# A nanobody against a PaaI family thioesterase

A histidine, its ring suited both to packing and to hydrogen bonding, sat in a loop between a helix and a strand of the target, a PaaI family thioesterase. The surface around it was the site for a 116-residue nanobody. All structures and outcomes here were computed, so they describe how good an interface was predicted to be, and none was checked by experiment.

Target sequence: MKETNSSILKLVGNDHFSTYCHIELLDVSPGYAKARMLISNEHLNGFGTVHGGAIFTLADFVFGSASTAHGRIAVAINCSIAYLKAAKQGYLTAEAKEIYIGYKLATYIVTITNEENEPIATFQGTAYRKGEKIEELIA

Starting nanobody: QVQLVESGGGLVRTGGSLRLSCAASGSTSYIQSMKWYRQAPGLQREWIATIYLNGITNYASSVEGRFTGSRENEETVYLYLNNLEPEDTAVYYCEVYNLKSKEFYWGQGTQVTVSS

Co-folded model of the target and the binder:
């Protein structure tokens, strides 16, 4: 039997937007995910710092990975982000932790840190858990 | 445990081209991308390209338009170096992250030397 991560690896492999953003998964399990994003010129806003949308994408990626790792399709219904410190270069690391899971809803906190472990952003997301399994999406 | 072997380096004149390859072996089913770095003498290692399992390839701005990455299969990628300049002289490395071991693996590198 394949390990739990094989279905998640296929789903991540189909995520074109996260790969364009240089996001790579470091760990994933039910209710947990960790990823990093290598900052490049494509991430920068007009002030030369990492675009808030890129930071949001990294947070959303680990949130989605953590929620779908339970095996059911999960879709975001609410997300909130607070930007705490600008970043310019290097890796940003995001870590999603589950704070609640029920039959239909699950809620996550994501922290994003720089290479000095300083907080860059905090994110909270709620996912709606569908009845379908992720195997039904990947063929 | 993943082993990486780079090949294809050599001496080439300015304006020339080379094809580098990186072959992975061992526990490769937990690798989602293969990255190319280079390190010129006295400088820090520089990321230059990432080739994802789905075929998407990202490039550093310093090489975009001149270098092209491609995937042969799940374990082998190429980096085509075109319009080479003396500033491209470096040891070229590939790197992977393995999601099972949670470790980074590097090859020993292949030397590219560009002469005028």
């Amino acid at each position: 039997m394949k390990e739990t991560n094989s279905s998640i690896l296929k789903l991540v492999g189909n995520d074109h937007f996260s790969t364009y953003c240089h996001i790579e998964l470091l760990d994933v399990s039910p209710g947990y995910a960790k990823a990093r994003m290598l900052i490049s010129n494509e991430h920068l806003n007009g002030f030369g710092t990492v675009h808030g949308g890129a930071i949001f994408t990294l947070a959303d990626f680990v949130f989605g990975s953590a929620s779908t790792a339970h095996g059911r399709i999960a879709v975001a219904i609410n997300c909130s982000i607070a930007y705490l410190k600008a970043a310019k270069q290097g890796y940003l690391t995001a870590e999603a932790k589950e704070i609640y899971i029920g039959y239909k809803l699950a809620t996550y906190i994501v922290t994003i840190t720089n290479e000095e472990n300083e907080p860059i952003a905090t994110f909270q997301g709620t996912a709606y858990r569908k009845g379908e399994k992720i195997e039904e999406l990947i063929a | 445990q993943v082993q990486l072997v780079e090949s294809g380096g050599g001496l080439v004149r300015t304006g020339g081209s080379l094809r580098l390859s990186c072959a992975a072996s061992g526990s490769t089913s937990y690798i989602q991308s293969m990255k190319w770095y280079r390190q010129a003498p006295g400088l820090q290692r520089e990321w230059i390209a990432t080739i994802y399992l789905n075929g998407i390839t990202n490039y550093a701005s310093s090489v975009e338009g001149r270098f092209t990455g491609s995937r042969e299969n799940e374990e082998t990628v190429y980096l085509y170096l075109n319009n080479l300049e003396p500033e491209d002289t470096a040891v070229y490395y590939c790197e992977v992250y393995n999601l099972k071991s949670k470790e980074f693996y590097w090859g020993q590198g292949t030397q590219v030397t560009v002469s005028s």

Residues are numbered sequentially along each chain, not by an antibody scheme. In the starting model, the binder's framework W47 and CDR2 residue N58 lay against that histidine, target H22. CDR1 met the target's first helix at L9, and CDR2 covered the helical residues H16, T19 and Y20. CDR3 reached the target strand running from E24 to D27, along with nearby L9 and R36. A script made each candidate by replacing residues in the parent sequence, meaning the best design up to that point.

Candidate 1. Y52→I and I56→D, both in CDR2, weakened the modelled interaction. Binder I52 still touched target T19, as the tyrosine had. Binder I56 had rested against target H16, T19 and Y20, whereas the aspartate offered only a hydrogen bond to H16. Uncovering that helix may have been the cost, although the two replacements could not be judged separately.

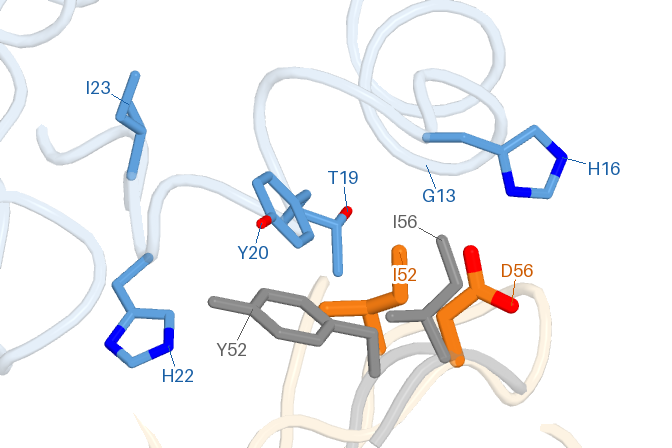
Y52→I and I56→D near target H16, T19 and Y20, with old side chains gray, new ones orange and target residues blue. Throughout, dashed lines are the polar contacts of just the one model drawn; some don't hold up in repeat predictions, and the text doesn't count them.

Candidate 2. With E95→Y in CDR3, predicted affinity was lower. The glutamate had only grazed target R36, and the tyrosine did no more than graze E24 and R36. Binder K35 also lost its hydrogen bond to target Y91. These contacts explained little, though the acid may have eased the repulsion between binder K35 and target R36.

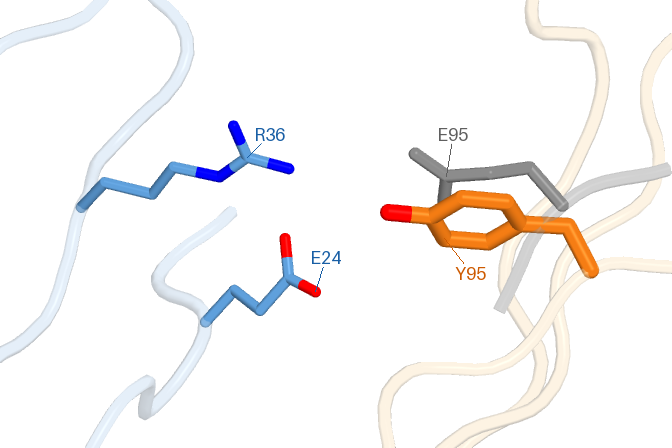
E95→Y beside target E24 and R36.

Candidate 3. The CDR1 pair Y30→F and Q32→M left predicted affinity about level, and the parent sequence was retained. Without its hydroxyl, binder residue 30 lost a hydrogen bond to target E3 but stayed against L9. The methionine kept the glutamine's contact with target L9 and added V12. Either both changes mattered little or they offset each other.

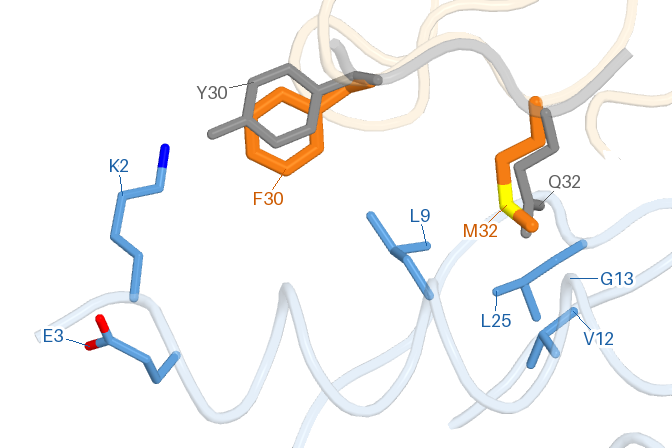
Y30→F and Q32→M with target E3, L9, V12 and L25.

Candidate 4. F104→E in CDR3 made no appreciable difference to the modelled interaction and was not kept. The phenyl ring had lain against target R36, and the glutamate formed a salt bridge with it instead. Elsewhere, binder Q32 gained contacts with target E24 and L25. Arginine can partner either a ring or a carboxylate, and here the exchange appeared roughly even.

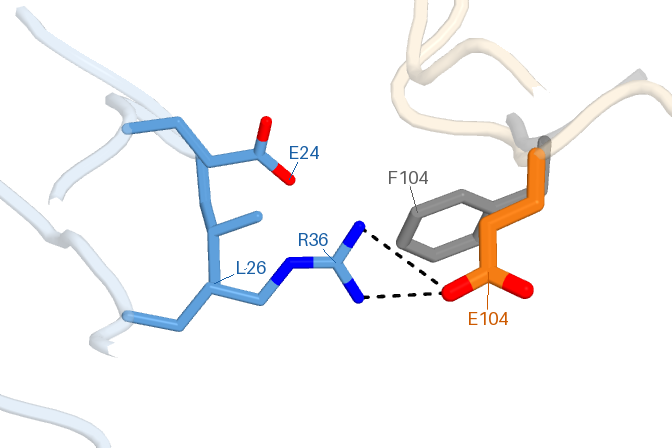
F104→E beside target E24, L26 and R36.

Candidate 5. After K102→N in CDR3, the modelled interaction was weaker. The lysine had lain along target D27 and formed a salt bridge with it. The shorter, neutral asparagine touched target M1 and hydrogen-bonded to the backbone of L26, which apparently did not make up for the lost charge pair.

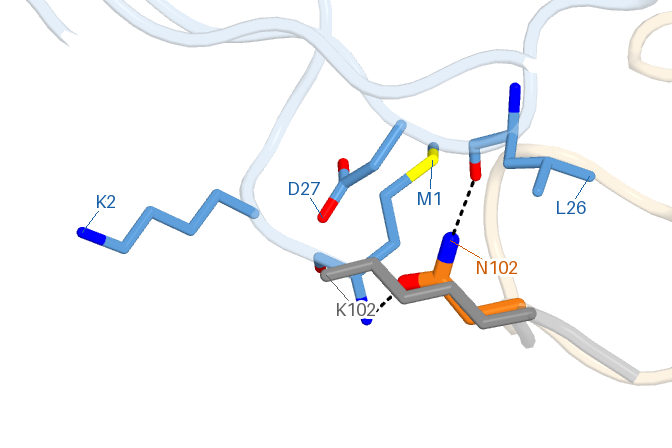
K102→N with target M1, K2, L26 and D27.

Candidate 6. N54→H in CDR2 lowered predicted affinity. The histidine preserved the asparagine's hydrogen bond to the backbone of target G13 and added packing against G13, N14, H16 and T19. The contacts did not explain the loss: touching more of the target was no guarantee of a better interface.

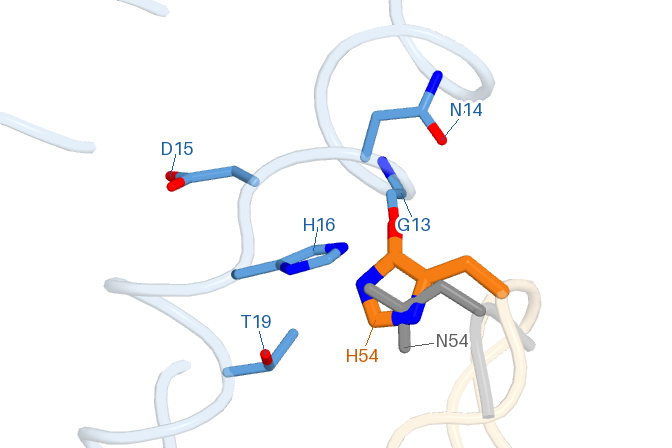
N54→H among target G13, N14, D15, H16 and T19.

Candidate 7. K100→R in CDR3 left the modelled interaction essentially unchanged, so the lysine stayed. That lysine had formed a salt bridge with target E3, while the arginine found no lasting partner. This bridge therefore seemed more dispensable than the one to target D27, perhaps because E3 lay in a loop near the chain's end, where residues are often mobile.

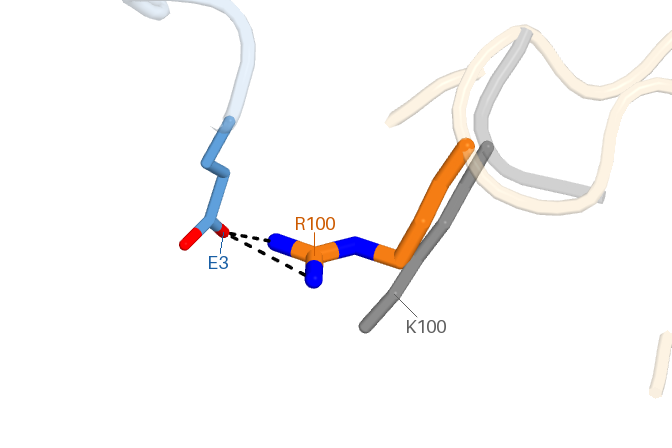
K100→R and target E3.

Candidate 8. Combining Q32→F in CDR1 with L99→V in CDR3 gave about the same predicted affinity, and neither was adopted. Binder L99 had spanned target L9, L25 and L26, but the shorter valine reached only L25. The phenylalanine kept the glutamine's contact with target L9 and added K10, while binder Y30 picked up target S6. Gains in one loop may have balanced losses in the other.

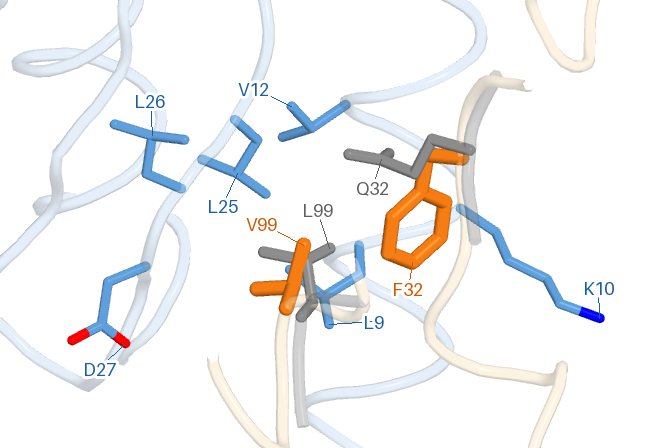
Q32→F and L99→V with target L9, K10, L25 and L26.

Candidate 9. The adjacent CDR3 replacements N98→D and L99→F made the modelled interaction weaker. Binder residue 98 had no persistent target contact in either form. The phenylalanine retained all three target leucines and extended to D27 and V28, while binder K35 lost its bond to target Y91. The ring may have been too bulky, or the new charge may have disturbed the loop.

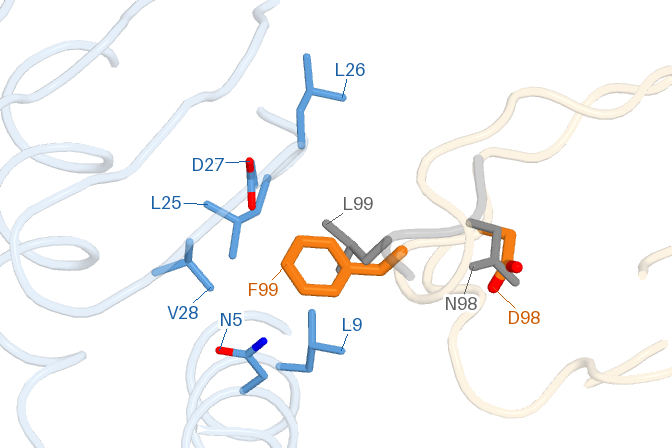
N98→D and L99→F near target L9, L25, L26, D27 and V28.

Candidate 10. With L99→E, predicted affinity was far lower. The leucine had nestled against target L9, L25 and L26, and with glutamate there the nanobody could no longer be placed reliably. A carboxylate gives up favorable contacts with water when buried, and leucine side chains offer little in return, which probably explained so large an effect from one replacement.

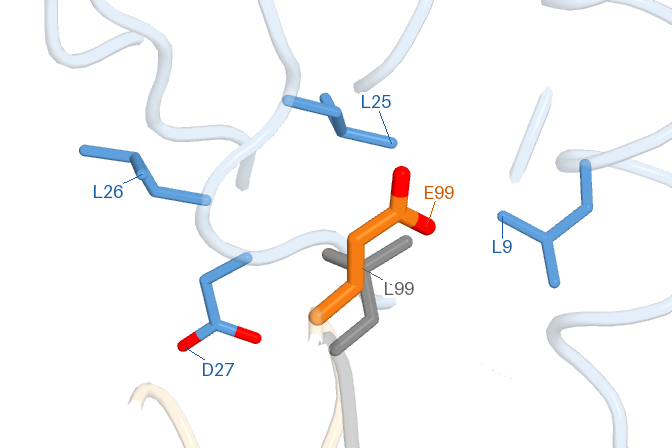
L99→E, overlaid on the parent sequence's pose, with target L9, L25, L26 and D27.

Candidate 11. Y30→A and L99→I together produced no clear change in predicted affinity and were set aside. The alanine gave up the tyrosine's contacts with target E3 and L9. The isoleucine held all three target leucines and also touched D27. A side chain of leucine's size and character thus seemed acceptable at binder position 99, and in its company the ring at position 30 was not essential.

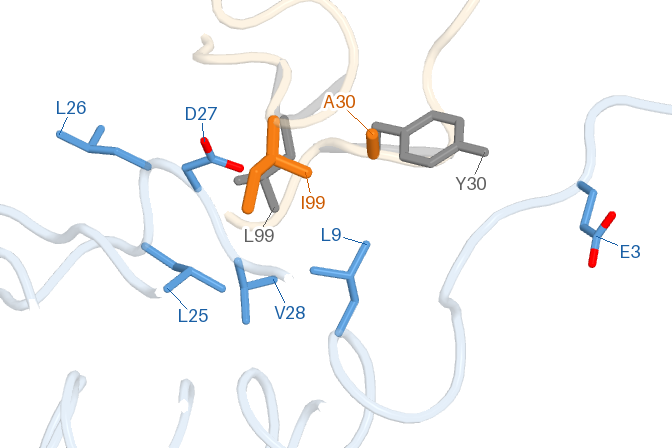
Y30→A and L99→I with target E3, L9, L25, L26 and D27.

Candidate 12. Y52→S in CDR2 and F104→Y in CDR3 strengthened the modelled interaction, and this candidate became the parent sequence. The serine only brushed target T19, where the old ring had packed. Binder Y104 lay against target E24 and R36 and hydrogen-bonded to both, whereas phenylalanine had simply rested on R36. The added hydroxyl was a plausible source of the gain, but it was not tested alone. The improvement came despite loss of the bond between binder K35 and target Y91.

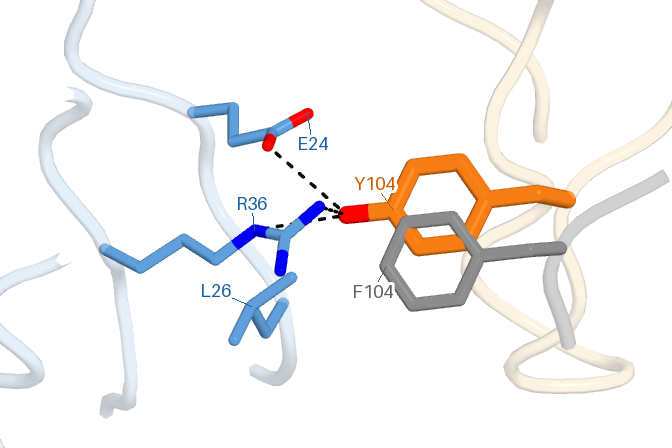
F104→Y beside target E24, L26 and R36.

Candidate 13. L53→I with L99→D made the modelled interaction much weaker. In the parent sequence, binder L53 had touched target K10 and binder L99 had covered the leucine patch. The candidate yielded no dependable binding arrangement. An acid at position 99 was the likely cause, given candidate 10, and the effect of the isoleucine remained unknown.

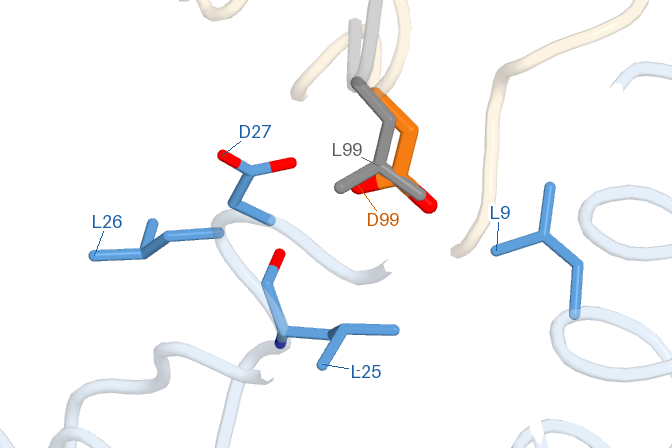
L99→D, superimposed on the parent sequence's pose, with target L9, L25, L26 and D27.

Candidate 14. Predicted affinity was higher with S52→W and I56→R, and both were carried forward. Where serine had scarcely reached target T19, tryptophan spread across T19, H22, I23 and E24. Binder I56 had been touching target D15, H16 and T19; the arginine lay along T19 and Y20 and hydrogen-bonded to T19 and the H16 backbone. Binder T50 also gained packing and a hydrogen bond with target H22. The two large side chains seemed to cover the helix and loop more fully, though their separate shares were unresolved.

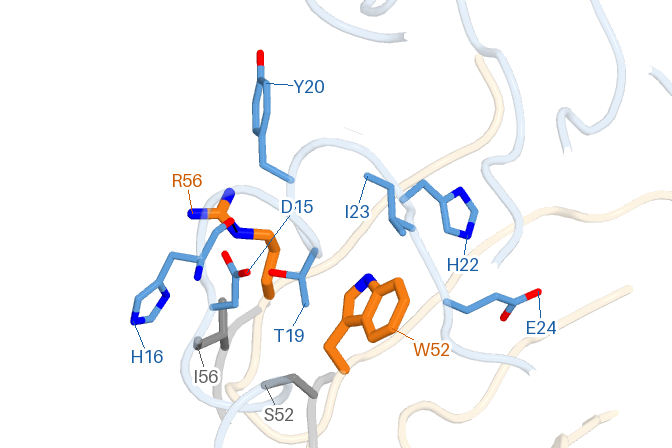
S52→W and I56→R with target H16, T19, Y20, H22, I23 and E24.

Candidate 15. N58→S and L99→K sent predicted affinity far lower. Binder N58 had bonded to the backbone of target T19 and Y20 and leaned on H22, while binder L99 had met the three leucines and D27. No trustworthy model of the new complex emerged. Lysine might in principle have paired with target D27, so the result suggested that the patch disfavored either charge, although losing the asparagine could also have contributed.

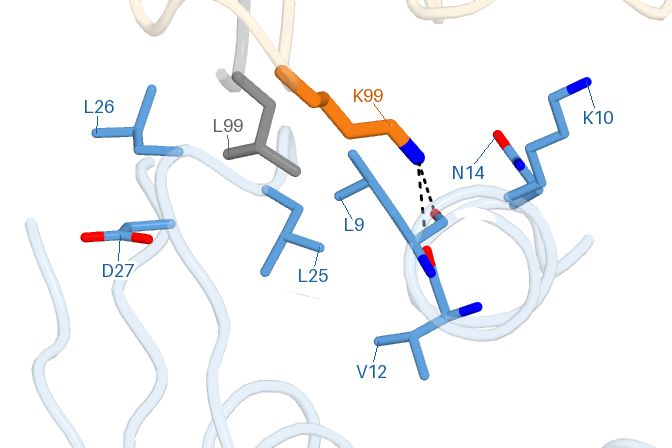
L99→K with target L9, L25, L26 and D27.

Candidate 16. Q32→I in CDR1 made the modelled interaction stronger and entered the parent sequence. The glutamine had touched target L9 and L25 and bonded to the L25 backbone. The isoleucine instead lay against target K10 and G13, with its own backbone hydrogen-bonded to N14. Binder L53 and N54 also gained hydrogen bonds to target N14, as N54 released G13. Since isoleucine's side chain cannot form hydrogen bonds, the benefit probably came partly from CDR1 and CDR2 settling differently against the helix.

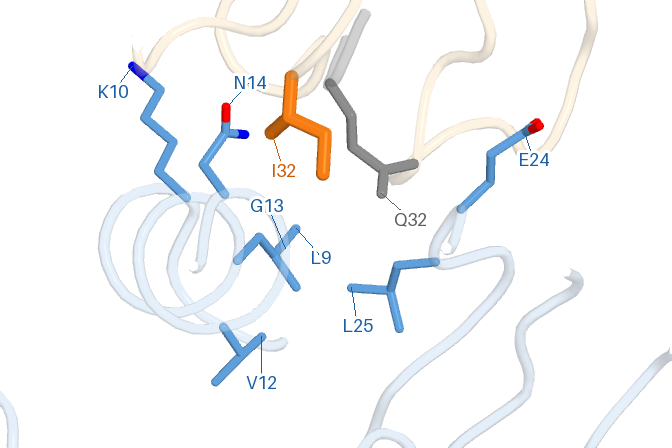
Q32→I among target L9, K10, G13, N14 and L25.

Candidate 17. With N54→L and L99→D, the modelled interaction was far weaker, and the nanobody had no well-defined position on the target. Binder N54 had hydrogen-bonded to target N14 and T19 and touched H16, and leucine could not reproduce its side-chain bonds. Aspartate again put a charge where binder L99 had met the leucine patch, which may have been enough by itself.

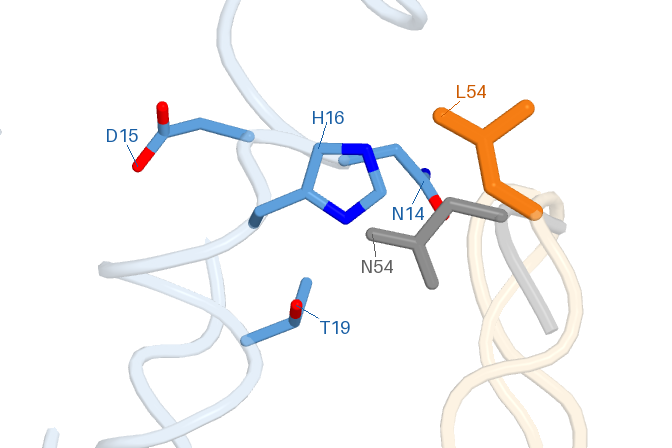
N54→L, overlaid on the parent sequence's pose, with target N14, D15, H16 and T19.

Candidate 18. I32→V plus L99→E gave much lower predicted affinity. The valine only skimmed target L9 and G13, lacking the isoleucine's contacts with K10 and N14. The glutamate still touched target L9 but lost L25 and L26 and sat close to the negative charge of D27. Lost hydrophobic packing and added repulsion probably both hurt, and the smaller residue 32 may have added to the cost.

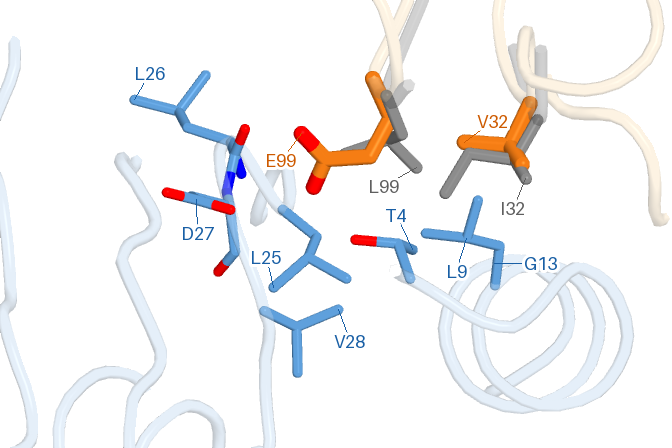
I32→V and L99→E with target L9, G13, L25, L26 and D27.

The best design overall was candidate 16, which differed from the start by Q32→I, Y52→W, I56→R and F104→Y. Its interface was modelled with confidence, and its predicted affinity was far higher than the starting nanobody's.

Final sequence: QVQLVESGGGLVRTGGSLRLSCAASGSTSYIISMKWYRQAPGLQREWIATIWLNGRTNYASSVEGRFTGSRENEETVYLYLNNLEPEDTAVYYCEVYNLKSKEYYWGQGTQVTVSS

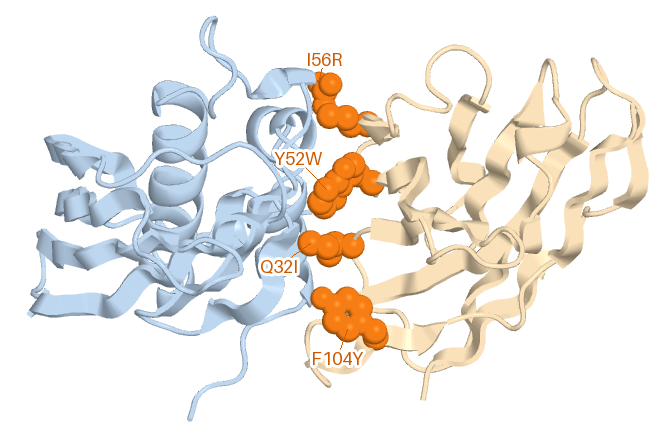
The whole final complex, with the target pale blue, the binder pale orange and the side chains changed from the start as orange spheres.

The predictions most clearly favored a medium-sized aliphatic side chain at binder position 99, facing target L9, L25 and L26. Leucine served there, and isoleucine and valine were tolerated within paired replacements. At binder position 32 they favored isoleucine against target K10 and G13, the only gain traced to a single replacement.

Across the target surface from H16 to E24, the favored binder combination was a broad aromatic ring at 52 with arginine at 56, supported by hydrogen-bonding asparagines at 54 and 58. Along the strands, the models favored binder K102 opposite target D27 and, less certainly, binder Y104 opposite target R36. Binder positions 30 and 100 appeared more forgiving.

Above all, the predictions argued against a charge at binder position 99. They also disfavored histidine at 54, tyrosine at 95 and asparagine at 102, as well as the pairs I52 with D56 and D98 with F99.